Antibody recognition of an acidic loop in a Cyclobacterium protein

A proline flanked by acidic residues marked one loop of the target, a putative ATP-dependent zinc protease domain-containing protein from Cyclobacterium. Every structure and outcome here was a prediction, with no affinity measurement behind it.

Target sequence: MEKTIIGRKEKIDLPEWNIIAINAKIDTGAYNCSIHATSVKEVIKDNRKELEVILLDPEDERYTGKTININNYKIKKVKNSFGQIEKRFLIKTMMTLGGQQFKAGFTLSDRGKMKNNVLLGRKILAGRFLVDVEKVNLTKAE

Starting antibody Fv: VH: QVQLVQSGAEVKKPGASVKVSCKAFGYNFTNYRMHWVRQAPGQGLEWVGWIFPLVGITNYAQKFQGRVTMTRDTSISTAYMELSRLRSDDTAVYYCARTGRGTNVIAIWGQGTMVTVSS VL: DIQMTQSPSSVSASVGDRVTIACRASESIREYLNWYQQRPGKAPQLLIYAADNLASGVPSRFSGSGSGTDFTLTINSLQPEDFATYYCQQSFPFPTTFGGGTKLEIK

Predicted starting complex, target first:
């Protein structure tokens, strides 16, 4: 089985969230993918917990400002680089990368201004892609 | 040189529709979101919506939902805004406006198209 | 929807004056506020984005400040070409909204 070669940065689609051709950075130091969210609120609607999420940094060219509602999510406890335990929401969505479409998990992060709104972790890379660190956008969007 | 050139002024009766065009020059049309903003005579700016030409995804202000349709023809680098069931308070200058490079900020504006709705 | 309130609605000033224009949001929009200048008969032009960043080619006599709900645009040493209408715009939550404008007139 021949894996698709991708660059250290690629464009991806997240069609269920209407985010098309967004820049993503490969982060082999992370297991899960992550996506920046400027607002994440856990709310109760019709006696069920949901997330209200506004994805991306408002200065990002793919930012919409629209609230998306997520009713199927997990809470993960992760240890940061300082040894502190923090909670992050994990949500799943369809992702298109390198001509392949698959479900991917994204942790939500709200860290103020972020240079890269989307990071792609090892979980989605394993079995699918080889990373050429000298290249970017090998899988093509114009 | 980046430029947005809009279609000419229109006069319409109440109940009619109008379709304004916005032709893009000097850049890759599909890579940038296109906004539409209107300005009634002597009044401020009002956001109508945007289209992302690469895939044709749109978002409209609630006020215009159901009356506005934004489309594009990528072969001629042109965006369109159609407003139906026109009323006299739709009289305005309609601007197309593109985001800046690498940002969601509205930066480059067309010259505007005057649409007059009168009985 | 976020209501954007500009004040004053108009101001008269002389060349060389310092002018401050205010913009208030009905809810916090963090730093995601832009300023536009519109000269008579012309389309708007971007002046400032993200509260305090000058757009390319904008003279340094323009400055922006603020965060949360209260923002200001300051013009130091007014020039003849600065007599125009100024609009703020929030770009954080959907839908984006504009302030009502501030008309700057020559005294």
């Amino acid at each position: 089985m021949e894996k698709t070669i991708i660059g250290r940065k690629e464009k991806i689609d997240l069609p269920e969230w209407n985010i098309i051709a967004i820049n993503a950075k490969i982060d082999t130091g992370a297991y899960n993918c992550s996506i920046h969210a400027t607002s994440v609120k856990e709310v109760i609607k019709d006696n069920r917990k949901e997330l209200e999420v506004i994805l991306l940094d408002p200065e990002d060219e793919r930012y919409t400002g629209k609230t998306i509602n997520i009713n199927n999510y997990k809470i993960k406890k992760v240890k940061n680089s300082f040894g502190q335990i923090e909670k992050r929401f994990l949500i799943k969505t369809m992702m298109t990368l390198g001509g392949q479409q698959f479900k991917a998990g994204f942790t939500l992060s709200d860290r103020g201004k972020m240079k890269n709104n989307v990071l792609l972790g090892r979980k989605i890379l394993a079995g699918r892609f080889l990373v050429d660190v000298e290249k970017v956008n090998l899988t093509k969007a114009e | 040189q980046v430029q947005l050139v809009q279609s000419g002024a229109e006069v319409k009766k109440p109940g009619a529709s109008v379709k304004v065009s916005c032709k893009a020059f000097g850049y890759n049309f599909t890579n940038y979101r296109m906004h539409w903003v209107r300005q009634a005579p002597g009044q401020g700016l009002e956001w109508v919506g945007w289209i992302f030409p690469l895939v044709g995804i749109t978002n409209y202000a609630q006020k215009f939902q159901g009356r506005v349709t934004m489309t594009r023809d990528t072969s001629i680098s042109t965006a369109y805004m159609e407003l139906s069931r026109l009323r006299s308070d739709d009289t305005a200058v309609y601007y197309c406006a593109r985001t800046g490079r690498g940002t969601n900020v509205i930066a480059i504006w067309g010259q505007g198209t005057m649409v007059t709705v009168s009985s | 929807d976020i209501q954007m309130t500009q004040s004053p609605s108009s101001v008269s000033a002389s060349v060389g004056d310092r002018v401050t224009i205010a913009c208030r949001a009905s809810e916090s929009i963090r730093e995601y506020l832009n300023w536009y200048q519109q000269r008579p008969g012309k389309a708007p032009q971007l002046l400032i984005y993200a509260a305090d960043n000058l757009a390319s080619g904008v003279p340094s006599r323009f400055s922006g400040s603020g965060s949360g709900t209260d923002f200001t645009l300051t013009i130091n040493s007014l020039q003849p070409e600065d007599f125009a209408t100024y609009y703020c715009q929030q770009s954080f939550p959907f839908p984006t909204t504009f302030g009502g404008g501030t008309k700057l007139e020559i005294k």

Binder residues carry H: or L: for the heavy or light chain, each numbered sequentially; target residues have no prefix. Each design was built on and compared with the incumbent, the best so far.

The first design combined H:Phe52→Tyr + L:Phe94→Asp, in CDR-H2 and CDR-L3. Neither phenylalanine had assignable contacts, because the starting antibody could not be reliably placed on the target. Predicted affinity decreased. Both positions became more polar, but placement stayed uncertain and offered no explanation.

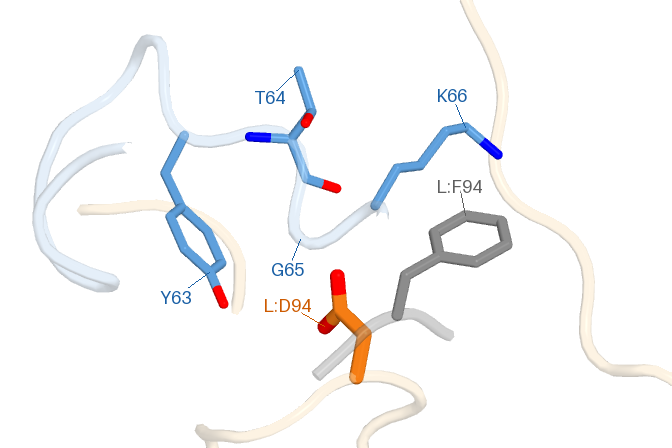
L:Phe94→Asp with target Tyr63, Thr64, Gly65 and Lys66, showing the old side chain in gray, the new in orange and target residues in blue. The close-ups each come from a single predicted structure, whose polar contacts are dashed; the text goes by what most predictions agree on, which may be fewer bonds.

H:Arg33→Tyr + L:Arg30→Gln + L:Phe94→Leu altered CDR-H1, CDR-L1 and CDR-L3, again at residues without known partners. This design was inferior to the start by the score. It shed two positive charges, but gave no dependable complex from which to infer a cause.

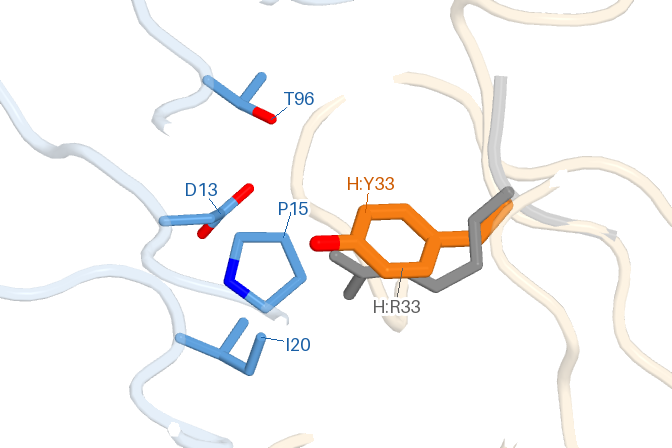
H:Arg33→Tyr with target Asp13, Pro15, Ile20 and Thr96, the old binder superimposed on the new pose.

H:Phe52→Pro + L:Arg30→Asp + L:Ser91→Ile constrained the CDR-H2 backbone, reversed a CDR-L1 charge and added hydrophobic bulk to CDR-L3. The result was a poorer predicted binder. Its binding mode was also unresolved, and the start remained the incumbent.

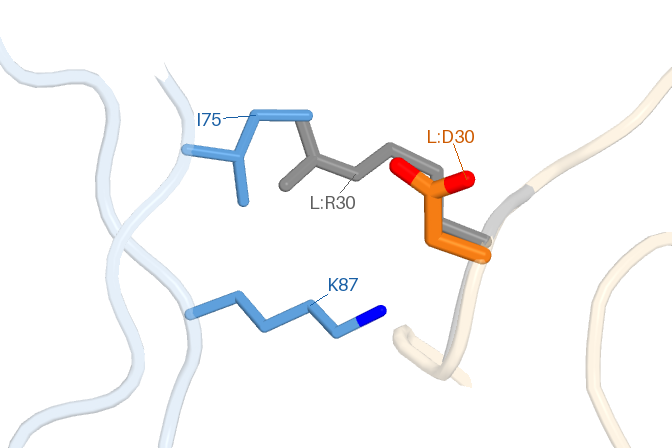
L:Arg30→Asp with target Ile75 and Lys87, the old binder superimposed on the new pose.

H:Tyr32→Leu + H:Val55→Ala shrank two side chains of undefined role in CDR-H1 and CDR-H2. Predicted affinity increased greatly, and this design became the incumbent. A defined interface appeared, with H:Ala55 resting against Ile20 and H:Leu32 grazing Glu61. Smaller side chains may have allowed a closer approach, although neither substitution was tested alone.

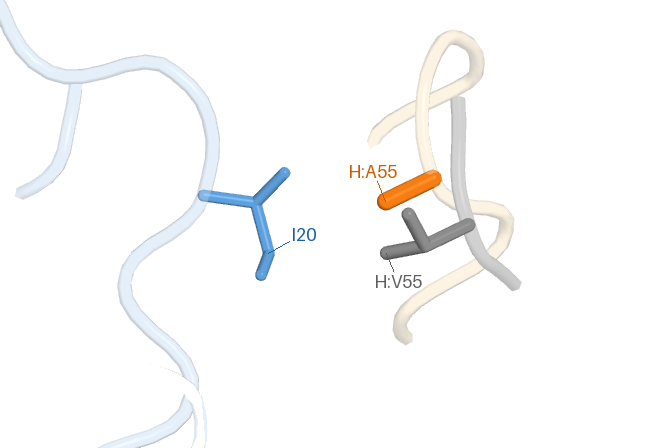
H:Val55→Ala with target Ile20.

Next came H:Gly102→Ile + L:Arg30→Gly. The glycine, in CDR-H3, had hydrogen-bonded through its backbone to Glu61, and the arginine had bonded to the backbone of Thr38. The design was far inferior by the score and could no longer be placed reliably. A branched side chain may have distorted a turn that needed glycine, or the arginine's bond may have been missed.

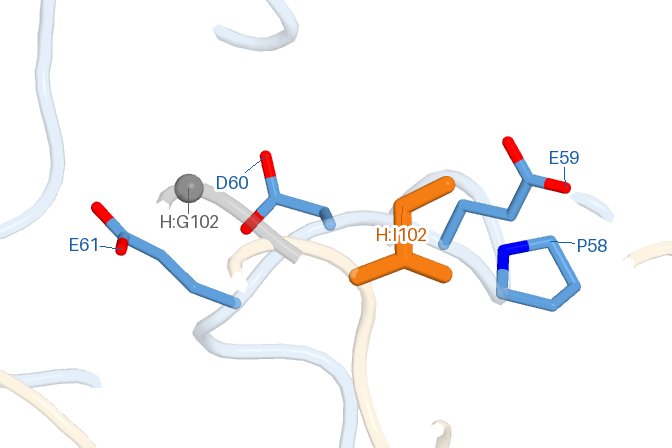
H:Gly102→Ile with target Pro58 through Glu61, the variant superimposed on the earlier design's pose.

Another design carried H:Asn104→Gly + L:Phe92→Lys. The CDR-H3 asparagine had hydrogen-bonded to the backbones of Pro58 and Glu59 and leaned on Glu59 and Tyr63. The CDR-L3 phenylalanine had covered Thr38 and Pro58, its backbone bonding to Tyr63. Predicted affinity decreased sharply, and no trustworthy pose remained. Deleting the amide and putting a charge against the nonpolar proline ring were both plausible causes.

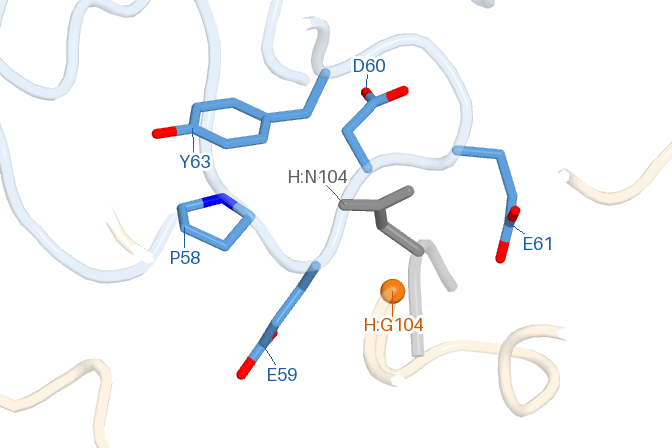
H:Asn104→Gly with target Pro58 through Glu61 and Tyr63.

H:Asn31→Asp + L:Glu31→Ser + L:Phe92→Leu changed the same phenylalanine and two peripheral residues. H:Asn31, in CDR-H1, had brushed Arg62 and Glu142, while L:Glu31, in CDR-L1, had just reached Lys113. The combination was expected to hurt binding. L:Leu92 kept the Tyr63 bond but not the packing, and L:Ser31 found no lasting partner. H:Asp31 gained a backbone bond to Arg62, and H:Leu32 settled against Glu61, but H:Arg33 lost its bond to Arg62 and the CDR-H3 hydrogen bonds rearranged. The gains apparently did not repay the losses.

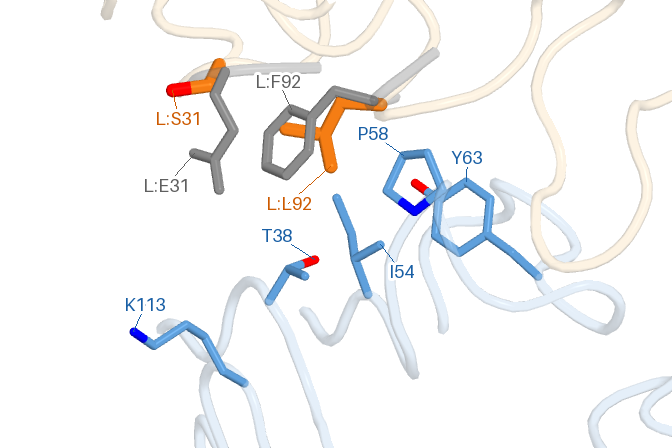
L:Phe92→Leu + L:Glu31→Ser with target Thr38, Ile54, Pro58, Tyr63 and Lys113.

H:Asn31→Asp + L:Glu31→Ser + L:Pro93→Tyr repeated the peripheral pair and replaced a CDR-L3 proline that had only skimmed Tyr63 and Gly65. This was a better predicted binder, and all three substitutions were carried forward. L:Tyr93 lay against Ile54, while the peripheral pair made little contact. H:Ile57 left Asn18, and H:Asn104 lost its Pro58 bond and Tyr63 packing. Comparison with the preceding design pointed to CDR-L3, where an aromatic ring on hydrophobic Ile54 was a likely benefit.

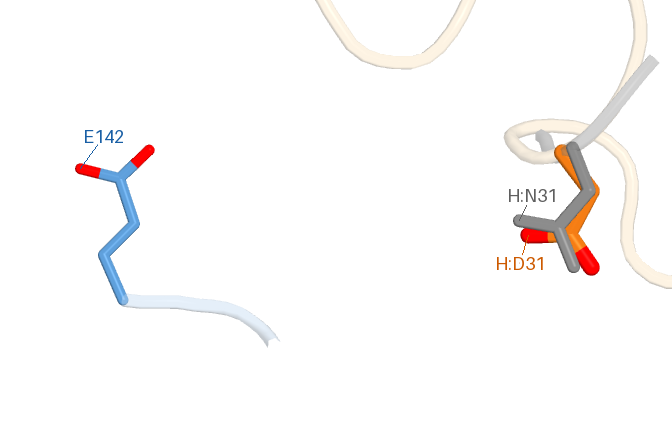
H:Asn31→Asp with target Glu142.

H:Asn104→Gly + L:Ser91→Gly + L:Phe92→Leu trimmed three side chains. The asparagine had held Glu59 by packing and a backbone hydrogen bond, the serine had lightly touched Pro58 and Tyr63, and the phenylalanine had covered Thr38 and Pro58. The design was a much poorer predicted binder. Both glycines made only glancing contacts, L:Leu92 lost Thr38, and H:Phe52 left Ile20. H:Arg33 traded Arg62 for a salt bridge with Glu61. The glycines probably loosened the loops, and both designs with H:Gly104 had now fared badly.

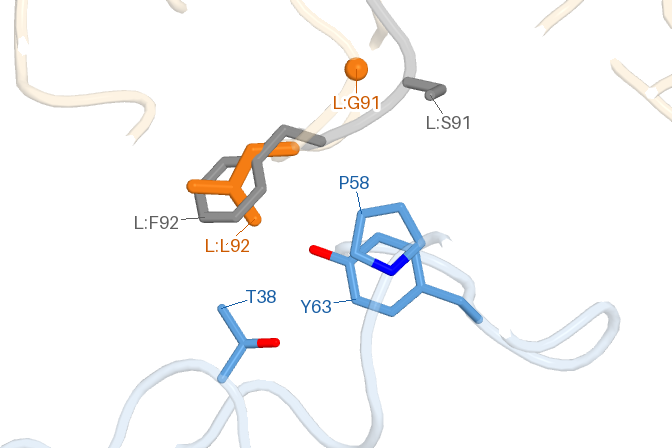
L:Phe92→Leu + L:Ser91→Gly with target Thr38, Pro58 and Tyr63.

H:Gly100→Arg + L:Phe92→Leu paired the same leucine with replacement of a CDR-H3 glycine that had no consistent target contact. Predicted affinity decreased steeply. The arginine found no partner either, and the leucine kept Pro58 and Tyr63 but not Thr38, while H:Ile57 regained Asn18. These contacts hardly explained so large a drop; perhaps the shape of CDR-H3 depended on the glycine.

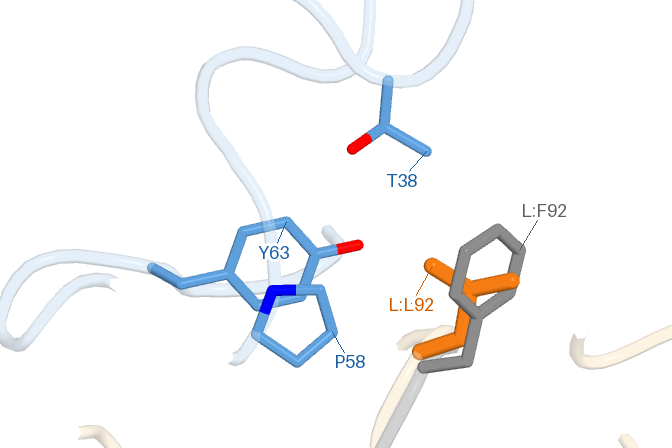
L:Phe92→Leu with target Thr38, Pro58 and Tyr63.

H:Trp50→His + L:Phe92→Ile reduced two aromatic residues, the CDR-H2 tryptophan on Thr64 and the phenylalanine over Thr38 and Pro58. Predicted affinity was essentially unchanged, so the incumbent stood. Isoleucine preserved the phenylalanine's contacts, suggesting that hydrophobic bulk could serve without a ring. The smaller histidine scarcely reached Thr64, H:Phe52 left Ile20 and H:Ile57 regained Asn18, changes that may have offset one another.

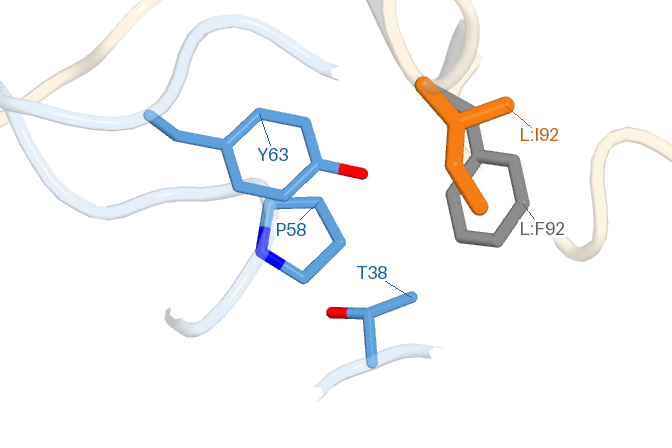
L:Phe92→Ile with target Thr38, Pro58 and Tyr63.

L:Ser91→Lys + L:Phe92→Leu changed neighbors that had met Pro58, the serine faintly and the phenylalanine closely. The design was superior by the score and became the incumbent. L:Lys91 formed a salt bridge with Glu59 and a hydrogen bond to the Pro58 backbone, while L:Leu92 held Pro58 and Tyr63. Since the leucine had otherwise appeared only in inferior designs, the likelier source of the gain was the lysine, whose long, positive side chain suited the acidic loop. It was not tested alone, however.

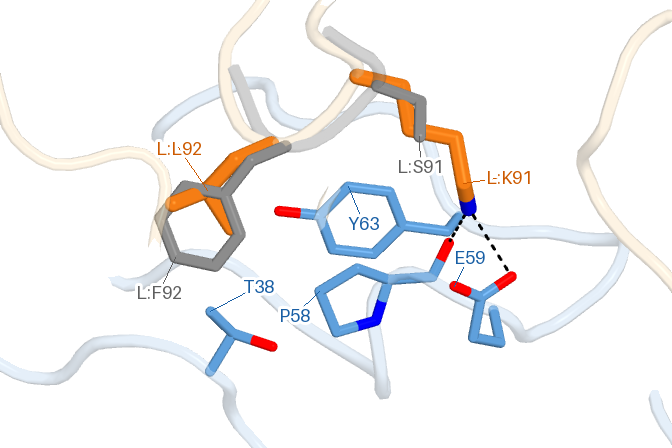
L:Ser91→Lys + L:Phe92→Leu with target Thr38, Pro58, Glu59 and Tyr63.

H:Ala55→Tyr + L:Tyr32→Asn replaced the alanine on Ile20 and a CDR-L1 tyrosine lying across Pro58 and Glu59. The pair was expected to hurt binding severely. H:Tyr55 retained Ile20 and added a hydrogen bond to Asp13, but L:Asn32 lost Glu59, and L:Lys91 lost its Pro58 bond. The light-chain ring may have supported the lysine, and bulk at H:55 may also have been unwelcome, consistent with the earlier valine replacement.

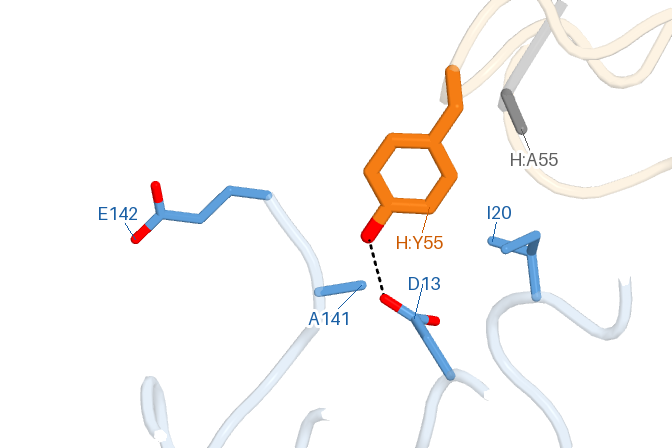
H:Ala55→Tyr with target Asp13, Ile20, Ala141 and Glu142.

H:Asn59→Asp + L:Tyr93→Trp altered a CDR-H2 asparagine that had lain against and hydrogen-bonded to Lys66, along with the tyrosine on Ile54. The design was about level by the score and was not adopted. H:Asp59 made a salt bridge with Lys66, L:Trp93 kept Ile54, and H:Asn104 gained contact with Asp60. The cost of desolvating the charges may have left the ion pair worth no more than the neutral bond.

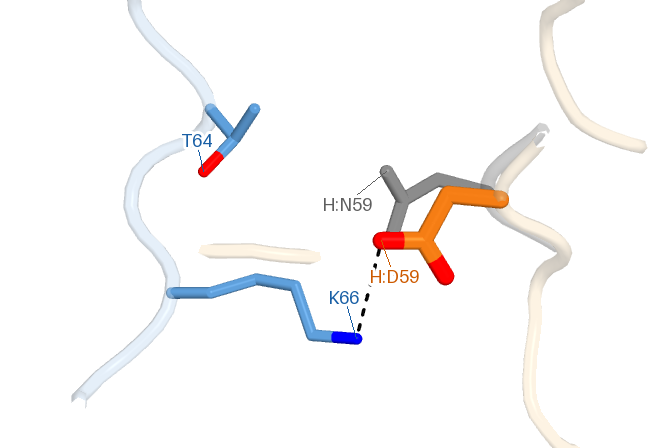
H:Asn59→Asp with target Thr64 and Lys66.

The best design overall was therefore the one that introduced L:Lys91. A far better predicted binder than the start, with a confidently modelled interface, it carried H:Asn31→Asp + H:Tyr32→Leu + H:Val55→Ala + L:Glu31→Ser + L:Ser91→Lys + L:Phe92→Leu + L:Pro93→Tyr.

Final sequence: VH: QVQLVQSGAEVKKPGASVKVSCKAFGYNFTDLRMHWVRQAPGQGLEWVGWIFPLAGITNYAQKFQGRVTMTRDTSISTAYMELSRLRSDDTAVYYCARTGRGTNVIAIWGQGTMVTVSS VL: DIQMTQSPSSVSASVGDRVTIACRASESIRSYLNWYQQRPGKAPQLLIYAADNLASGVPSRFSGSGSGTDFTLTINSLQPEDFATYYCQQKLYFPTTFGGGTKLEIK

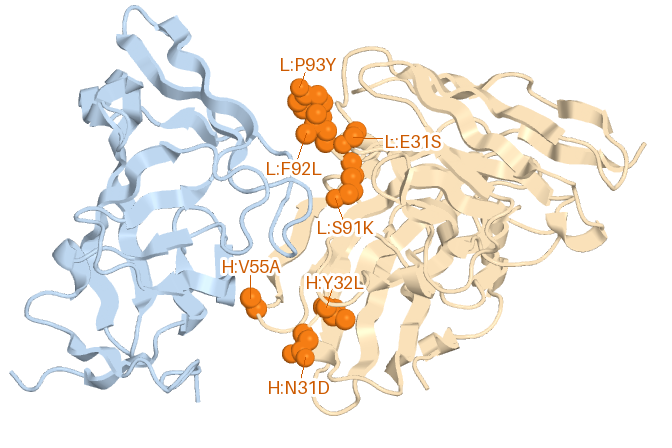
The final complex, with the target in pale blue, the binder in pale orange and side chains that differ from the start as orange spheres.

The predictions favored a binder that enclosed Pro58 and followed its loop to Lys66. Around the proline, this meant a long positive side chain at L:91 for Glu59, a hydrophobic one at L:92, an aromatic at L:32, and asparagine at H:104 for the target backbone. Farther along, H:Gly102 bonded to Glu61, H:Arg33 to the backbones of Arg62 and Tyr63, and L:Phe94 to that of Gly65, while H:Phe52 and H:Trp50 covered Arg62 and Thr64. Asparagine or aspartate at H:59 suited Lys66, a large aromatic at L:93 suited Ile54, and a small residue at H:55 suited Ile20. Although substitutions always came in groups, the predictions argued against enlarging the glycines at H:100 and H:102, reducing H:104, L:30 or L:91 to glycine, charging L:92, or removing the ring at L:32.